# Tuning a minibinder against a rosid mitochondrial glycoprotein family protein

The binder covers a β-sheet face and a neighbouring loop on the target, a mitochondrial glycoprotein family protein from rosids. This surface mixes aromatic and aliphatic side chains with charged ones, many of them acidic.

Target sequence: MSAVFRSAHRQFQSYYSKILTRRLWERHCSPSRTTTISASLFTRPFVSSAVPKSPFDAITLRVLRNEIEYQSSYAPPHQPATMFNSFTVEDHPGMQWITLKGKFKDTEDIKIEATMFDGCESVPKFGDDCEGEEDLRLHISVLVDISKGDGSEDLEFVCSAWPDSLDVQKLYVLKRDRMLASHYMGPDFRKLSGAIQTKFREFLAERGIDKELAVFLHEYMMNKDRCELIRWFKSVESFVER

Starting 70-residue minibinder: MRILSATPKDGFVAVILEHKGKEYEVRIPFEPESGSNDPEDWTDEDMSDYNLAVFRAERNLERYLEANPQ

Modelled complex:
Amino acid sequence: MSAVFRSAHRQFQSYYSKILTRRLWERHCSPSRTTTISASLFTRPFVSSAVPKSPFDAITLRVLRNEIEYQSSYAPPHQPATMFNSFTVEDHPGMQWITLKGKFKDTEDIKIEATMFDGCESVPKFGDDCEGEEDLRLHISVLVDISKGDGSEDLEFVCSAWPDSLDVQKLYVLKRDRMLASHYMGPDFRKLSGAIQTKFREFLAERGIDKELAVFLHEYMMNKDRCELIRWFKSVESFVER
Amino acid sequence: MRILSATPKDGFVAVILEHKGKEYEVRIPFEPESGSNDPEDWTDEDMSDYNLAVFRAERNLERYLEANPQ
């Protein structure tokens, strides 16, 4: 069994656990991402740094340091790729997306922006005598913007990158020099004829945008998730320590 | 650039962004499967679609500003 297959299995179980933890936290701790939760933290007396740390703080620091050591030592992140085919890969440390940039036949500029894992779906297991468990497929959102020269409209594809496919969800025609506010946005791509859908999938494939990109992004985002998790733990540790 | 608001409307999200003292409105198509613009009614997929719409608003404003350096 290849290392790629075994790595995909670990990714599945790790991300599933994180998704469940995040959903429980969001449900019970914060109703809004834009709410000023930090203001309620300032209503508690916060004493000077000369005060001894509470038993809660000491336990919390030990847990955080153990987790940082585990993530850094047992399964360390590797150096992220800087290229995919002819696309240059730009990471944005601390952010939950990356950018790929490339050209096609010197006539088109292509910009791909892909999120970290932002969803999942359950898939039945087949062929194996598994204990009734379902596999979990992780999702990446992908925007593909294609421009020709200086005055034309751009195409923007909204795609779903699954571990084994790149599915087109929407296609928009955008004006480069105008906001989107009242433009006709077009029909749902999935409701277009099969012939049209096939031609646009071939259009993307000619530009190197197909399931191989989805495989690349899944491998990339699995590594980026580890990098960002370590960064986040270190930030929390720093806050608690001060 | 920062987001000032991102309000679900009928068929789109109205995202108000601020950049260098100027405000911009970007409207991104959004049709929740729940049929409701109340986040309490949203499925996990509806929430993901909303977050993607906000992400698209930022990316589209950046592209607009690059094309119109003003």

All structures and outcomes here come from computation, so treat them as plausible predictions that no measurement has verified.

At the start, the binder's first helix lays F55, R56, R59 and R63 across the sheet. Binder V26 and P29, on the third strand, meet target M179 and Y172/M185, respectively. Each candidate mutates the incumbent, the best binder design so far, and is compared with it.

## 1. R27→L/R63→E

This pair is expected to hurt. Binder R27, on the third strand, only grazes target L180 and A181, whereas helical R63 forms salt bridges with target D145 and D154 and rests against L174. A glutamate facing those aspartates would plausibly be repelled. However, the candidate cannot be placed reliably on the target, and neither mutation is tested alone.

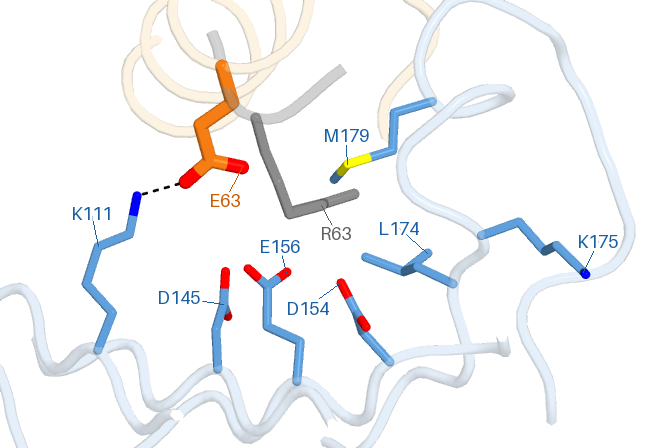
R63→E near target D145, D154 and L174, with the old side chain gray, the new one orange and target residues blue. Only one of the repeated predictions is pictured each time, with dashes for its possible hydrogen bonds; the text follows the consensus of the predictions, so the two can differ.

## 2. W42→F/N60→H

Predicted binding is about unchanged by these mutations. Binder loop position 42 makes no lasting target contact with either ring. On the helix, N60 brushes target E156, L174 and L180, while histidine hydrogen-bonds to E156 and lies against L174. Binder E62 also ends up near the like-charged target E113, which may offset that gain. The starting design stays.

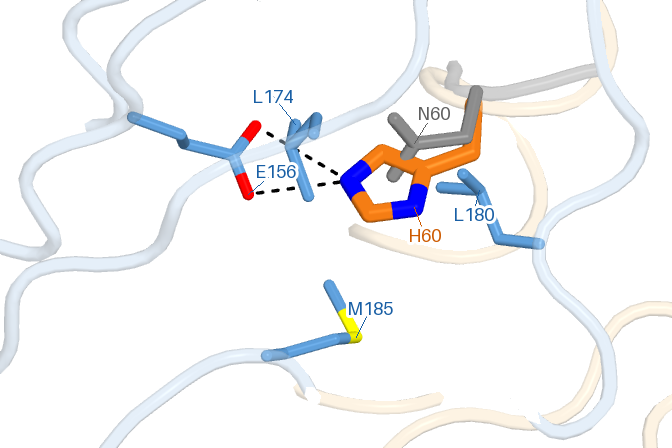
N60→H beside target E156, L174 and L180.

## 3. E66→D

Shortening this helical side chain is expected to make little difference, and it is not kept. Binder E66 only skims target K111 in this pose, and aspartate has no consistent partner, so there seems to be little to lose.

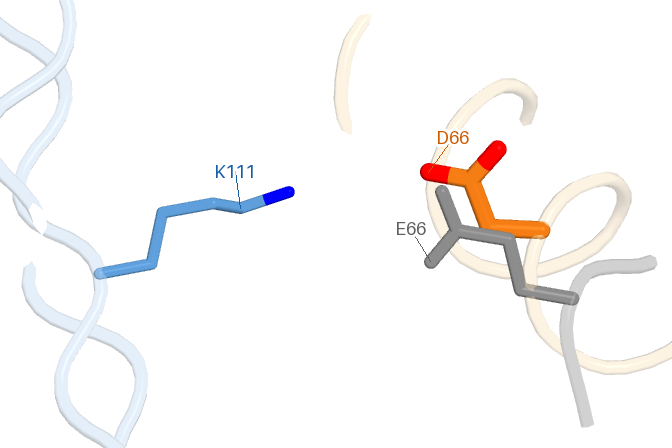
E66→D with target K111.

## 4. R59→Q

Glutamine here is predicted to diminish binding. Binder R59 extends from the helix along target W97 and L143 and forms a salt bridge with E113. The shorter, neutral glutamine retains only a contact with E113, and the binder moves. Arginine's reach and charge probably both matter on this mixed surface.

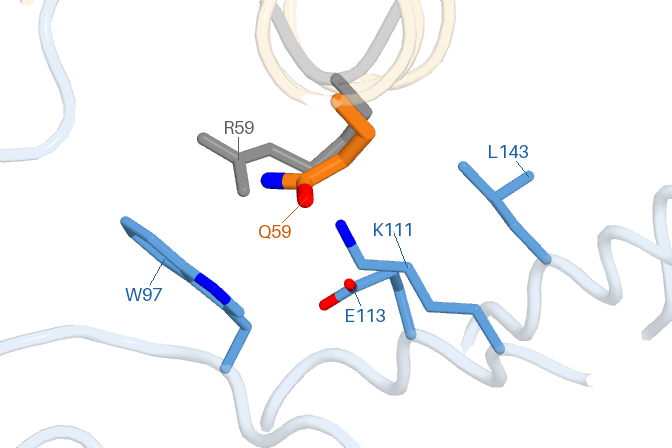
R59→Q among target W97, E113 and L143.

## 5. R2→K/N60→H

This candidate is a better predicted binder and becomes the incumbent. Binder H60 again hydrogen-bonds to target E156, now nestling against both L174 and L180, and binder N51 picks up target A8. Position 2, on the first strand, has no stable contact before or after.

A ring with polar nitrogens seems well suited to a site where an acid adjoins leucines. Still, the same histidine brings no net gain in candidate 2, so the credit belongs to the pair.

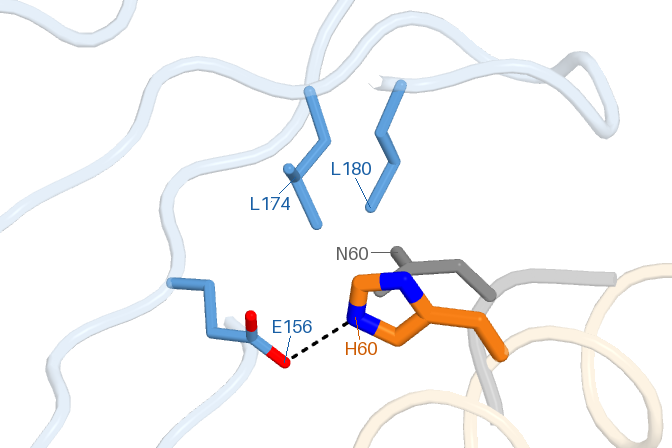
N60→H with target E156, L174 and L180.

## 6. I3→L

This swap on the first strand is expected to help, and it is carried forward. Binder I3 touches target F5, but leucine has no regular partner. The binder repositions, with Y50 and N51 leaving target A8 and Y64 leaving target R178. These losses do not explain the improvement.

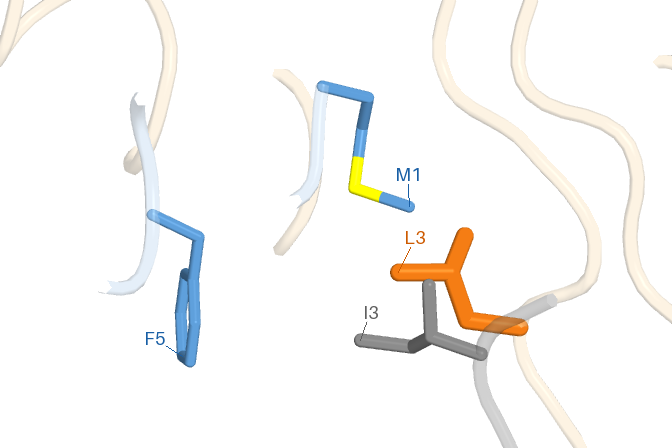
I3→L near target M1 and F5.

## 7. E62→Y/E66→K

Together these helix mutations are predicted to diminish binding sharply. In the incumbent, binder E62 sits near the like-charged target E113, while E66 now forms a salt bridge with target K111. Lysine could turn that attraction into repulsion, and tyrosine may be too bulky at 62. With no dependable pose for the candidate, both explanations are tentative.

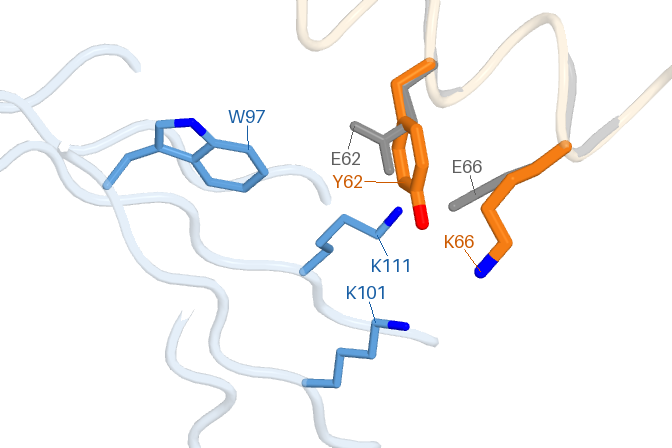
E62→Y/E66→K laid onto the earlier design's pose, with target W97, K101 and K111.

## 8. R56→M/R59→Y

Replacing both helical arginines gives a poorer predicted binder. Binder M56 preserves the packing against target L143, V158 and Y172 but loses the salt bridge to E156. Binder Y59 hydrogen-bonds to target D145 and reaches K111, while giving up W97 and the salt bridge to E113.

As the binder shifts, its L52 meets target S141 and its Y64 meets target D177, but its E66 loses the bridge to target K111. The new contacts apparently cannot replace the lost charge pairs.

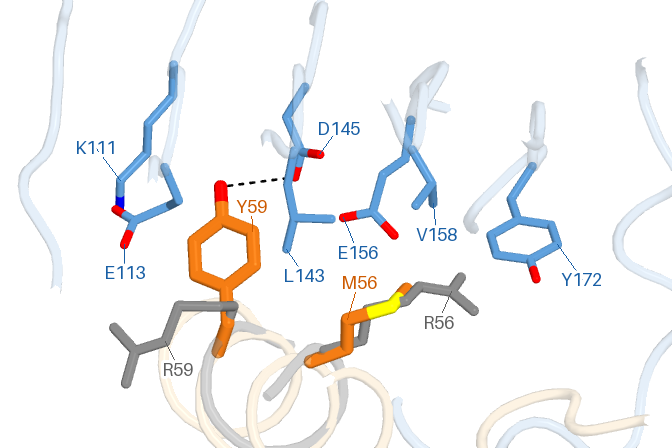
R56→M/R59→Y with target E113, L143, D145, E156 and Y172.

## 9. W42→F/Y50→L

This combination is expected neither to help nor to hurt appreciably, so the incumbent stands. Binder position 42 again has no lasting contact. Helical L50 reaches target V4 in an altered pose, where tyrosine had no steady partner, but this added hydrophobic contact comes with no net benefit.

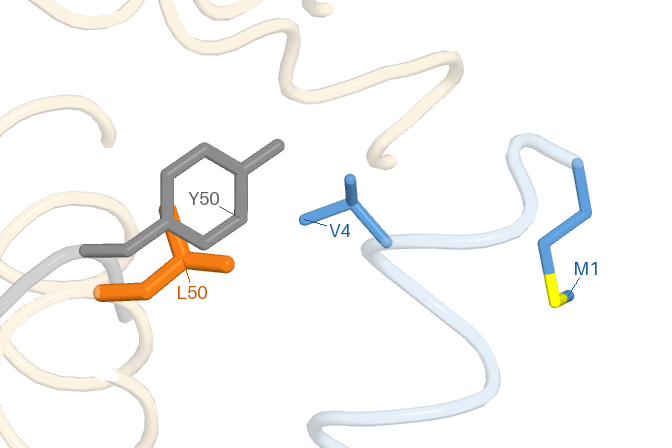
Y50→L near target M1 and V4.

## 10. E66→D

On the current incumbent, this mutation is expected to hurt. Binder E66 has a salt bridge to target K111, which aspartate, one methylene shorter, scarcely reaches as the pose changes. In candidate 3 that bridge had not formed, which probably explains why the same mutation was tolerated there.

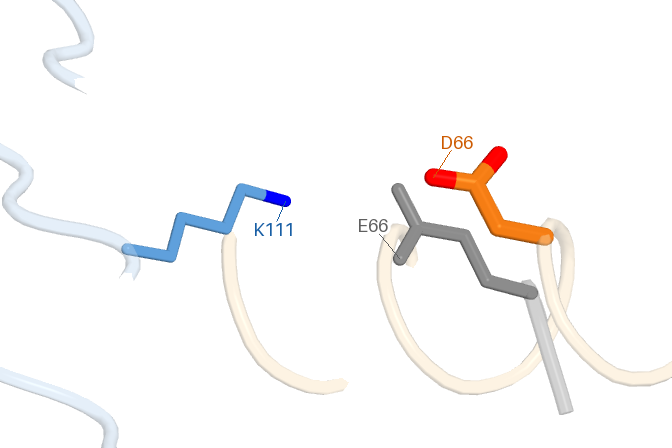
E66→D beside target K111.

## 11. R27→K/R56→E

The result is a poorer predicted binder. Binder position 27 only brushes target L180 with either side chain. At 56, the charge reversal removes the salt bridge to target E156 and the contact with L143. The binder resettles so that glutamate pairs with target K170, hydrogen-bonds to Y172 and still touches V158. That exchange is the likelier cause, although it is not isolated.

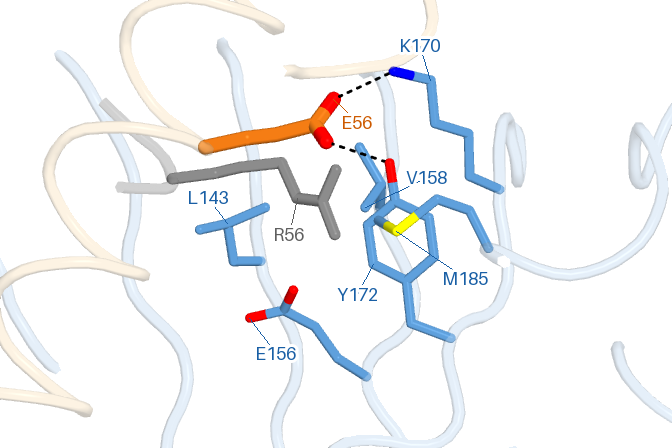
R56→E among target L143, E156, K170 and Y172.

## 12. A6→I

Enlarging this first-strand residue is predicted to diminish binding. Neither alanine nor isoleucine holds a target contact, yet the pose moves. Binder E45 and D49 gain salt bridges to target R190 and K170, and binder L52 meets target S141. Those gains leave the decline unexplained; the branched side chain may disturb the binder's own packing.

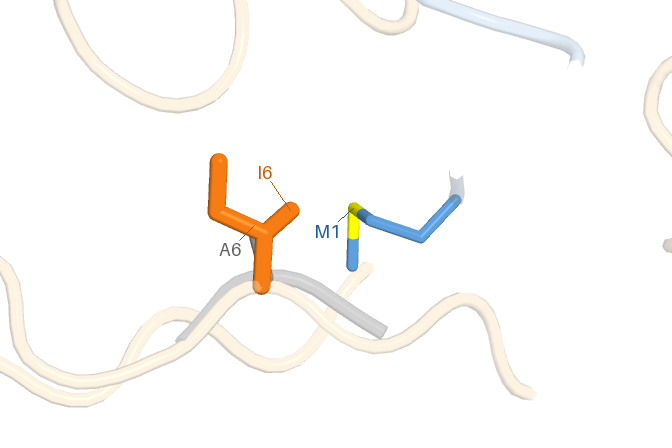
A6→I with target M1.

## 13. F55→D/R56→V

This double mutation on the helix is expected to hurt badly. Binder F55 normally sits against target W97, E113, T115 and L143, while R56 spans target L143, V158 and Y172 and pairs with E156. The candidate has no trustworthy bound arrangement. Aspartate would put a negative charge on a largely nonpolar patch beside an acid, and valine lacks arginine's length and charge, so either could contribute.

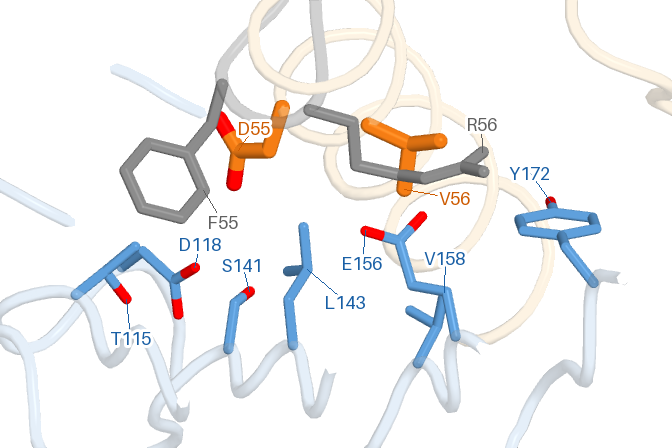
F55→D/R56→V with target T115, L143, E156, V158 and Y172.

## 14. E45→S/V54→I

These helix mutations are predicted to boost binding greatly, and both enter the incumbent. Binder E45 has only a glancing contact with target R190, which serine drops, and position 54 has no steady contact in either form.

The visible gain lies on the binder's third strand. In the new pose, its V26 rests on target L180, and its R27 makes backbone-to-backbone hydrogen bonds with target L180 and S182. The mutations may favor this pairing indirectly, but their shares cannot be separated.

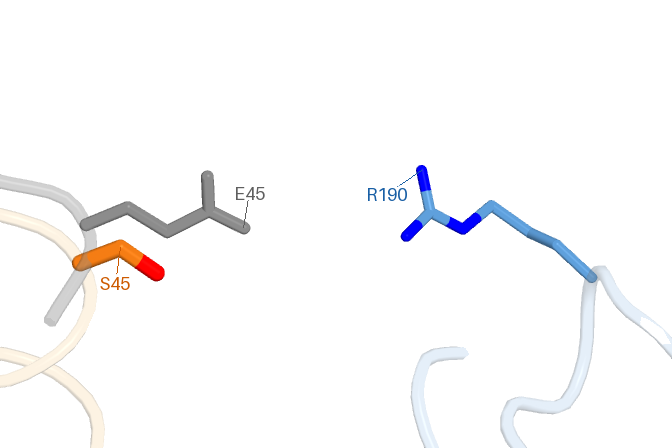
E45→S near target R190.

## 15. Y24→W/N51→Y

With these larger aromatics, the candidate is a far poorer predicted binder. Binder Y24, on the third strand, lightly touches target L180. Tryptophan makes no lasting contact, nor does either residue at helix position 51. The binder shifts and its R56 regains target V158, but the V26 packing and R27 backbone bonds disappear. Losing that hold on the target loop plausibly accounts for the drop.

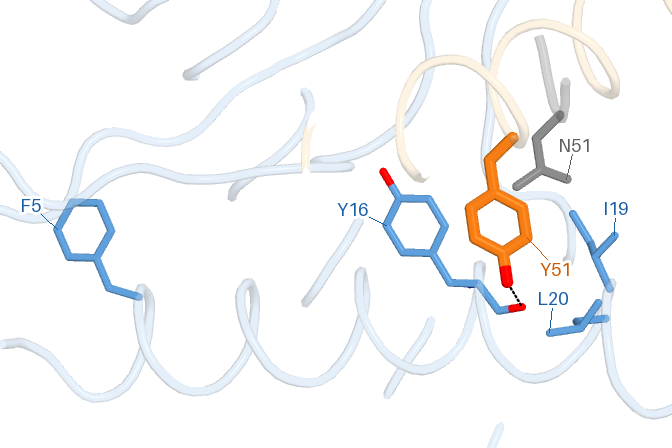
N51→Y with target F5, Y16, I19 and L20.

## The final design and what this target wants

Candidate 14 is the best overall. It carries R2→K/I3→L/E45→S/V54→I/N60→H and is a far better predicted binder than the start, with a confidently modelled interface.

Final sequence: MKLLSATPKDGFVAVILEHKGKEYEVRIPFEPESGSNDPEDWTDSDMSDYNLAIFRAERHLERYLEANPQ

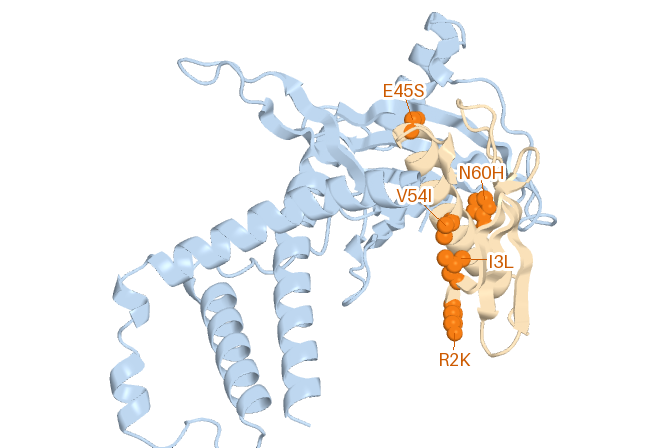
The final complex, with the target pale blue, the binder pale orange and side chains that differ from the start as orange spheres.

Along the binder helix, the predictions favor nonpolar packing combined with matched charges. Aromatic F55 covers target W97 and L143. Arginines at 56, 59 and 63 pair with target E156, E113 and D145/D154, respectively. Histidine at 60 offers a hydrogen bond to target E156, and position 66 does best with glutamate, long enough to reach target K111.

On the binder's third strand, they favor compact nonpolar residues, V26 against target L180 and P29 against target Y172, H183 and M185. The backbone at 27 should stay positioned to bond with target L180 and S182.

The predictions argue against removing or reversing the paired charges, making position 55 acidic, or adding bulk at 6 or at 24 and 51 together, though much of this evidence comes from combined mutations. Residues with little target contact also deserve attention, because changing them can reposition the whole modelled interface.